Engineer: The target is the bacterial serine/threonine-protein kinase BtrW: MKSGENLIVKIKNDIGAIAELREKVGAFCAANKMPLKSVNNVKLAVDEILTNVISYAFKDRDTHEIIVRAGLSQSFLHIEIEDDGWQFNPLRLPEPDIEKPLEERQIGGLGVYLVRKIMDGVEYRRENEKNILIMKKNIAIMQ

The starting minibinder is: SLIKDIEELEKKLKEFGVSEDVKEKIYEKLYAVISDSDNPDFAIEYIMEAKKILEKEYNKRKKKKKKKSKKDKELFLEIRQILIRIELILLKK

Modelled complex:
Amino acid sequence: MKSGENLIVKIKNDIGAIAELREKVGAFCAANKMPLKSVNNVKLAVDEILTNVISYAFKDRDTHEIIVRAGLSQSFLHIEIEDDGWQFNPLRLPEPDIEKPLEERQIGGLGVYLVRKIMDGVEYRRENEKNILIMKKNIAIMQ
Amino acid sequence: SLIKDIEELEKKLKEFGVSEDVKEKIYEKLYAVISDSDNPDFAIEYIMEAKKILEKEYNKRKKKKKKKSKKDKELFLEIRQILIRIELILLKK
């Protein structure tokens, strides 16, 4: 059984940190021979989850740390996003009506809808005063 | 439509008040999306570059004001929702 390389990146709870992290995850995926479409899908998913976490999970003005872990196991890419913010599960947001004009939709739900469309599994848990969001992407079909 | 979404984005960018230089950089990426819309994997990369430019601009404003602006955050998130809608159009291809 072959182990993949692991990525662990820590960022501040700051919108300005998302782009660098998104690119690090993308580079990890590309270095592991994922096709461009899959790399872009993973970058999109990480981008949306981090934006939601930073936008909604922190109620104070303090600096907090977000830990992003990525790894390959068998035929799946696994991504874990951990924060120490307020209990917040973005997967419970209502599914948006994407046929409606933007002005009529709830803000924030479209990103989760995108993530569910492009990832093969998404789950949330609250552990030890941490929010943990886990995503997975099947990479075996790309071969 | 892709053109309608780009027009709506332009209106929101004006409301957000980005400098002309920042606006031109974002438009350059969006025109590349239109040009490459038949190659969605490449077009999505241009949208990610536009997101990067927007994130950098938002962060500058946050630091300059010392306090969070509800209006700036709201506009930032609205502009991102338009970009996500464009991404969804491209992903259907």

Analyst: Every structure and binding outcome here is computed, and none is measured.

Engineer: Would D41→Q + K56→Q in the binder tighten or loosen its grip?

Analyst: Tighten it, by prediction. In helix 3, D41 rests against the target's L36 and K37 and hydrogen-bonds through its backbone to target N40. Q41 keeps both neighbours and bonds to N40 with its side-chain amide. Position 56 has no steady target contact before or after. The amide may help, but neither substitution is tested alone. This mutant becomes the working design.

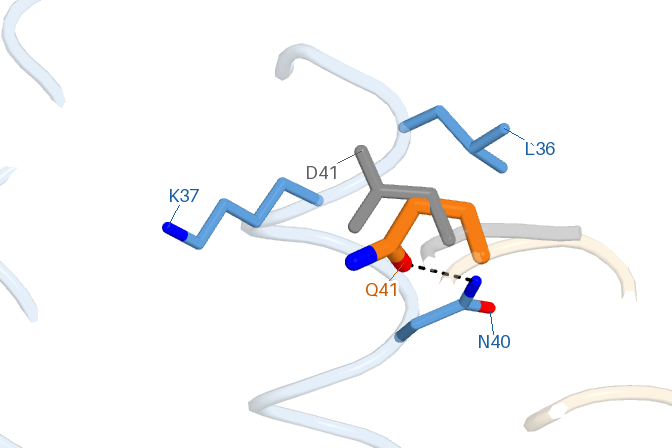
D41→Q, with the old side chain gray, the new one orange and target L36, K37 and N40 blue. These views use one predicted model apiece and draw its polar contacts as dashes; the description keeps to bonds found in a majority of the models.

Engineer: Is I44→F + K73→L an improvement over the working design?

Analyst: No, it's a large predicted step backward. Binder I44 touches target L44, while K73, in helix 4, hydrogen-bonds to the backbone of target S55. The mutant cannot be placed reliably, so its contacts are unknown. The ring may crowd the interface, and leucine's side chain cannot supply that bond.

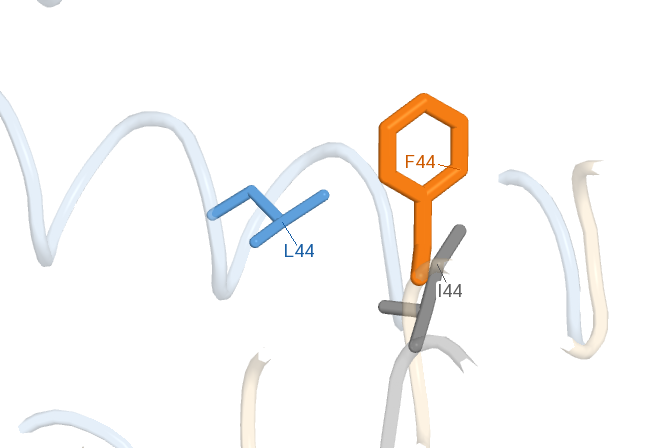
I44→F beside target L44.

Engineer: Is binding diminished with L77→W + R85→N?

Analyst: Yes, predicted binding is diminished. In helix 4, L77 only grazes the target's T51, S55 and Y56, whereas tryptophan lies against these plus N52 and I107. Binder position 85 trades target L110 for L102, and binder K73 stops leaning on S55. The broader contact does not explain the loss.

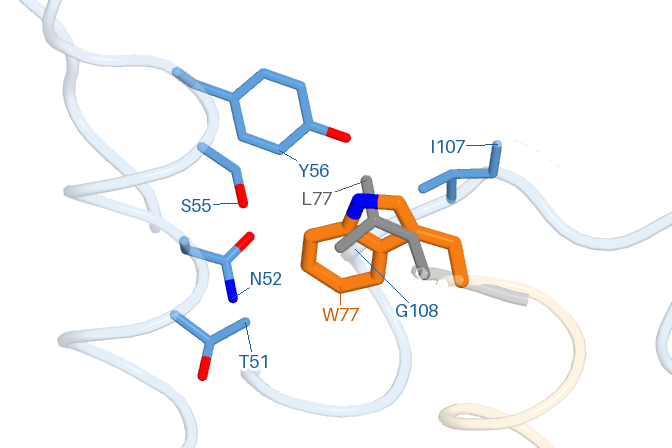
L77→W among target T51, N52, S55, Y56 and I107.

Engineer: Would L77→A bind better or worse than the working design?

Analyst: Neither; it is expected to bind about the same. Alanine gives up leucine's glancing contact with target T51, S55 and Y56, which suggests that it contributes little here. The working design keeps L77.

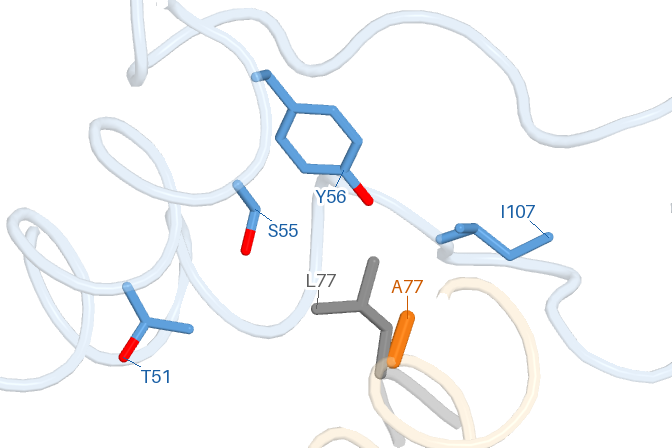
L77→A near target T51, S55, Y56 and I107.

Engineer: Is E87→Q + L88→F likely to gain or lose affinity?

Analyst: It is predicted to lose a great deal. In helix 4, Q87 still touches target L44 and removes a negative charge near target E48. F88 keeps leucine's contacts with target Y113 and L114 and adds L110. Both look reasonable locally, but binder I44 loses its contact with target L44. The larger ring may disturb the fit, though either substitution could be responsible.

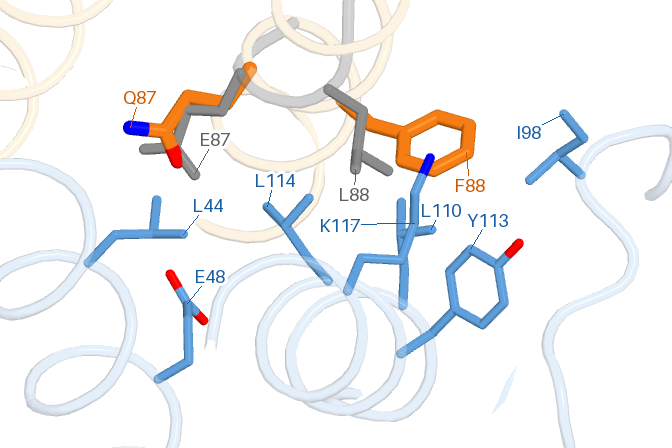
E87→Q + L88→F with target L44, E48, L110, Y113 and L114.

Engineer: Does Q41→L + I44→K favour or disfavour binding?

Analyst: It strongly disfavours predicted binding, and no dependable bound arrangement emerges. Leucine lacks the amide that bonds to target N40, and lysine brings a charge to where isoleucine meets the target's hydrophobic L44. Either could be costly.

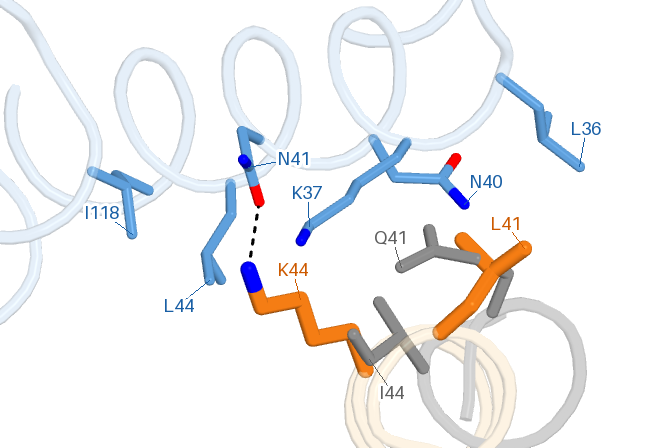
Q41→L + I44→K with target L36, K37, N40 and L44.

Engineer: Would Y58→N + E87→V tighten or loosen the grip?

Analyst: Loosen it greatly, as modelled. Y58, in helix 3, lies against target I15, while asparagine finds no steady partner. V87 leaves target L44 and only brushes L114. The binder shifts, gaining some contacts but losing the hydrogen bonds from its Q41 to target N40 and from its M48 to target R22. The shorter side chains may no longer brace it in place.

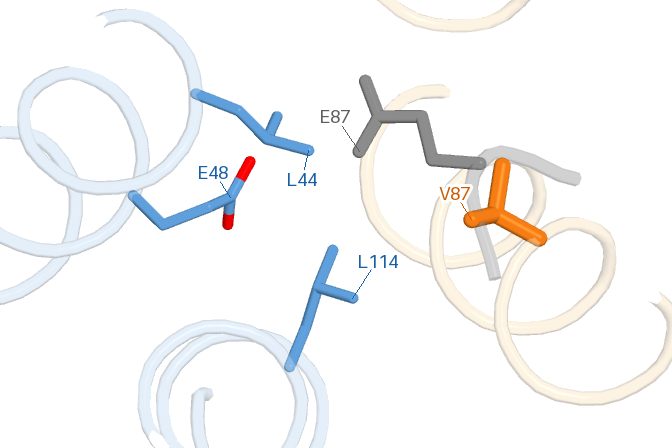
E87→V with target L44, E48 and L114.

Engineer: Is E55→L an improvement?

Analyst: No, the prediction is a long step backward, with no trustworthy placement. E55, in helix 3, touches target I15 and forms a salt bridge with target R22, although it also sits near the target's acidic D47. Losing the bridge probably outweighs any relief from repulsion.

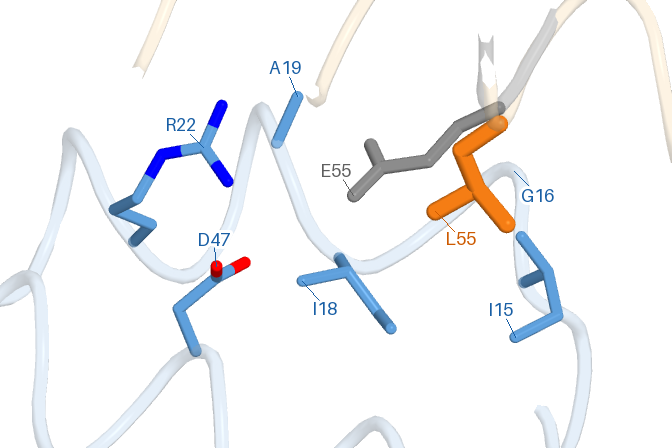
E55→L laid onto the earlier design's pose, with target I15, R22 and D47.

Engineer: Does M48→N diminish binding?

Analyst: Yes, computed binding is greatly diminished. From helix 3, M48 nestles among the target's R22, N40, K43 and L44, and its backbone hydrogen-bonds to R22. Where the mutant sits is uncertain, but short, polar asparagine probably cannot fill the space that flexible, nonpolar methionine occupies.

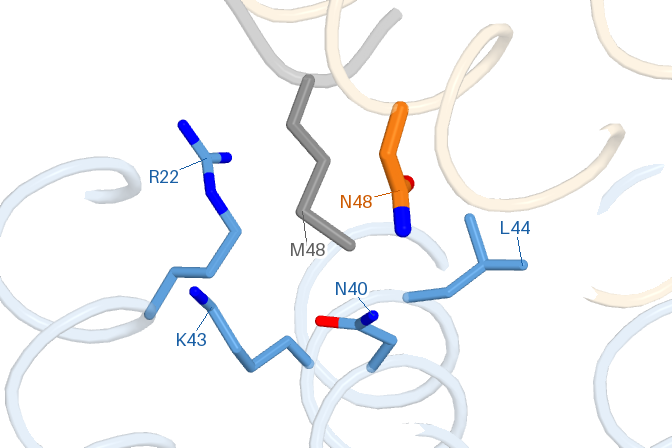
M48→N among target R22, N40, K43 and L44.

Engineer: Would L9→F + E74→K bind better or worse?

Analyst: Better than the working design, by prediction. Neither position 9, in helix 1, nor 74, in helix 4, touches the target steadily before or after. Elsewhere, binder L77 gains target I107 and binder R85 loses target L110. These contacts do not readily explain the gain, which may be indirect. Both substitutions are carried forward.

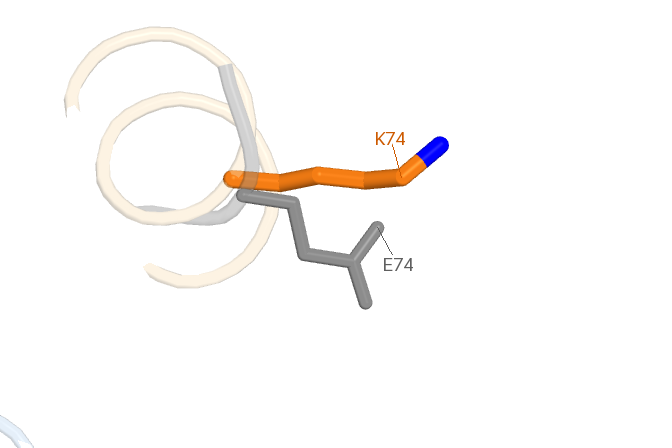
E74→K, with no target residue close enough to draw.

Engineer: Is M48→Y + L77→V likely to gain or lose affinity?

Analyst: A large loss is predicted, and the mutant has no reliable position on the target. Rigid tyrosine may not fit methionine's place among target R22, N40, K43 and L44, and valine may fall short of leucine's partner, target I107. The earlier single substitutions make position 48 the likelier cause, without proving it.

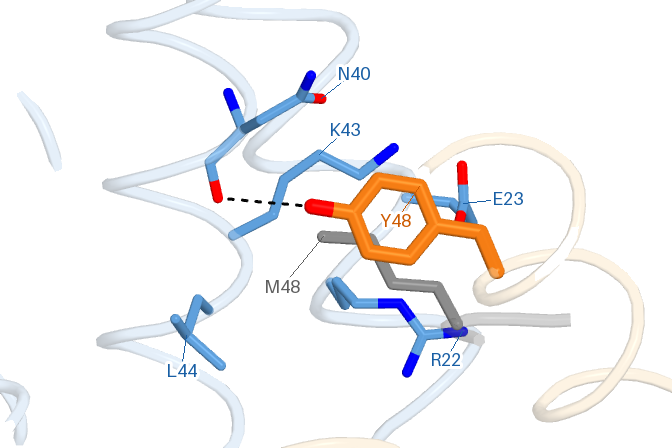
M48→Y among target R22, E23, N40, K43 and L44.

Engineer: Does R80→V favour or disfavour binding?

Analyst: It disfavours modelled binding. R80 reaches from helix 4 to form a salt bridge with target E48 and a hydrogen bond with target T51. Valine makes neither and scarcely reaches E48. A new contact between binder L77 and target S55 apparently does not compensate.

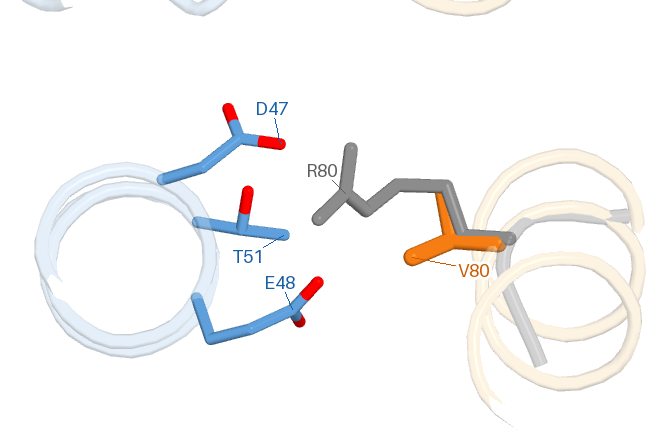
R80→V with target D47, E48 and T51.

Engineer: Would N59→E tighten or loosen the grip?

Analyst: Tighten it, the prediction says. N59, in helix 3, hydrogen-bonds to target D14 and touches G16. Glutamate fits against the target's D14, I15 and G16 and bonds to the backbone of I15. A target helix begins there, and exposed backbone NH groups at a helix start suit a carboxylate, which may outweigh repulsion from D14. E59 joins the working design.

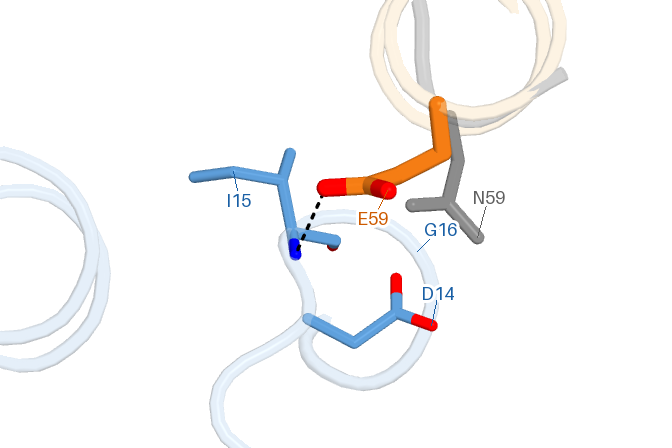
N59→E beside target D14, I15 and G16.

Engineer: Is R85→A an improvement?

Analyst: No, predicted binding is on par. Arginine sits near the target's positively charged R105, while alanine removes that pairing and touches target L102. Neither interaction seems decisive, and R85 stays.

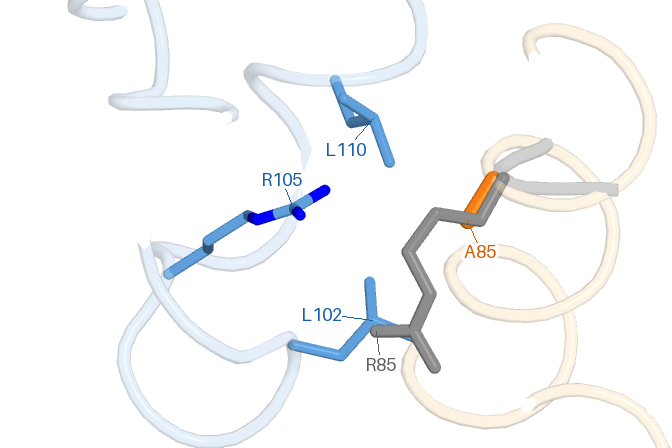
R85→A with target L102, R105 and L110.

Engineer: With F9, E59 and K74 now in the binder, does E55→L diminish binding?

Analyst: Yes, predicted binding again falls sharply. Leucine keeps target I15 but loses I18 and the R22 salt bridge. Binder M48 also loses its bond to R22 and its contact with target N40, and binder Y58 leaves I15. This suggests that E55 helps seat its neighbours too.

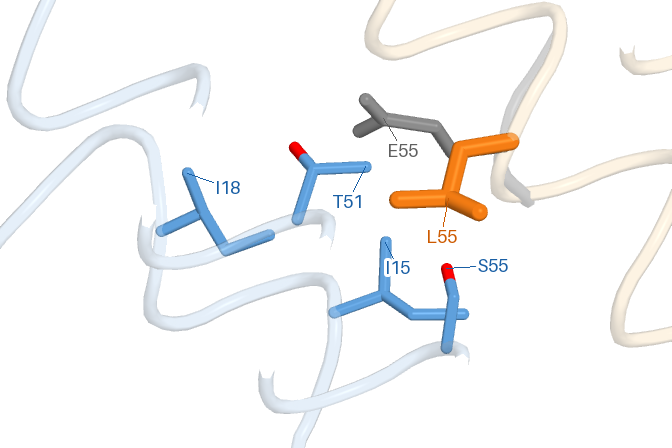
E55→L with the old binder laid onto the new pose, showing target I15, I18, T51 and S55.

Engineer: Would F76→A + I84→V bind better or worse?

Analyst: Far worse, as computed. Both shrink hydrophobic side chains in helix 4. A76 loses phenylalanine's contact with target I15, and V84 keeps target L110 but loses E48 and L114. Binder M48 also parts from target R22. New salt bridges, from binder K62 to target D14 and binder R80 to target D47, apparently cannot replace the lost packing. Each substitution's share is unknown.

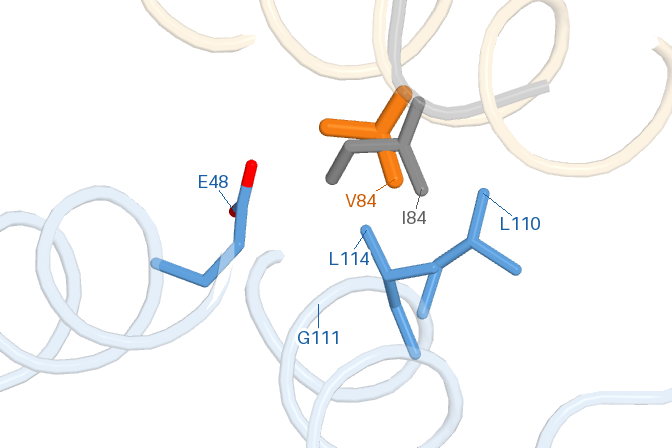
I84→V with target E48, L110, G111 and L114.

Engineer: Which design is best overall?

Analyst: The one carrying L9→F + D41→Q + K56→Q + N59→E + E74→K, which is predicted to bind far better than the start: SLIKDIEEFEKKLKEFGVSEDVKEKIYEKLYAVISDSDNPQFAIEYIMEAKKILEQEYEKRKKKKKKKSKKDKKLFLEIRQILIRIELILLKK

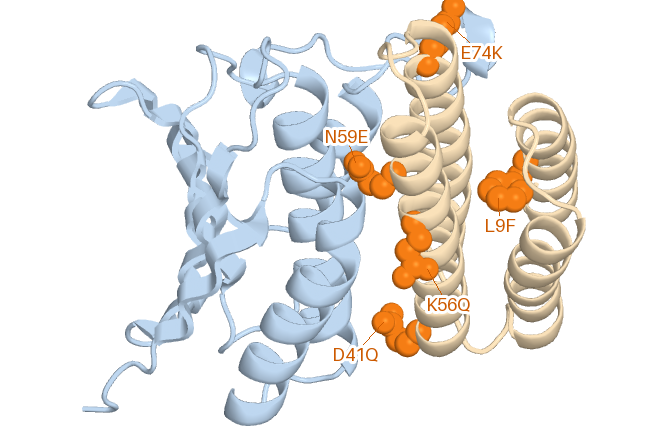
The final complex, with the target pale blue, the binder pale orange and the side chains that differ from the start as orange spheres.

Engineer: What does this target want from a binder?

Analyst: The predictions favour close packing and well-placed polar groups along binder helices 3 and 4. Single substitutions give the clearest support to flexible, nonpolar M48 among target R22, N40, K43 and L44, acidic E55 facing target R22, E59 bonding to the backbone of target I15, and long, basic R80 reaching target E48 and T51.

Paired substitutions suggest, less firmly, an amide at binder position 41 for target N40, aromatics at 58 and 76 for target I15, and aliphatic side chains at 44, 84 and 88 for the target's L44, L110, Y113 and L114. Binder positions 77 and 85 each tolerate alanine.

The predictions argue against asparagine or, probably, a bulky ring at 48, and against trading the charges at 55 or 80 for nonpolar side chains. Adding contacts or removing a like-charge pair does not by itself ensure better predicted binding.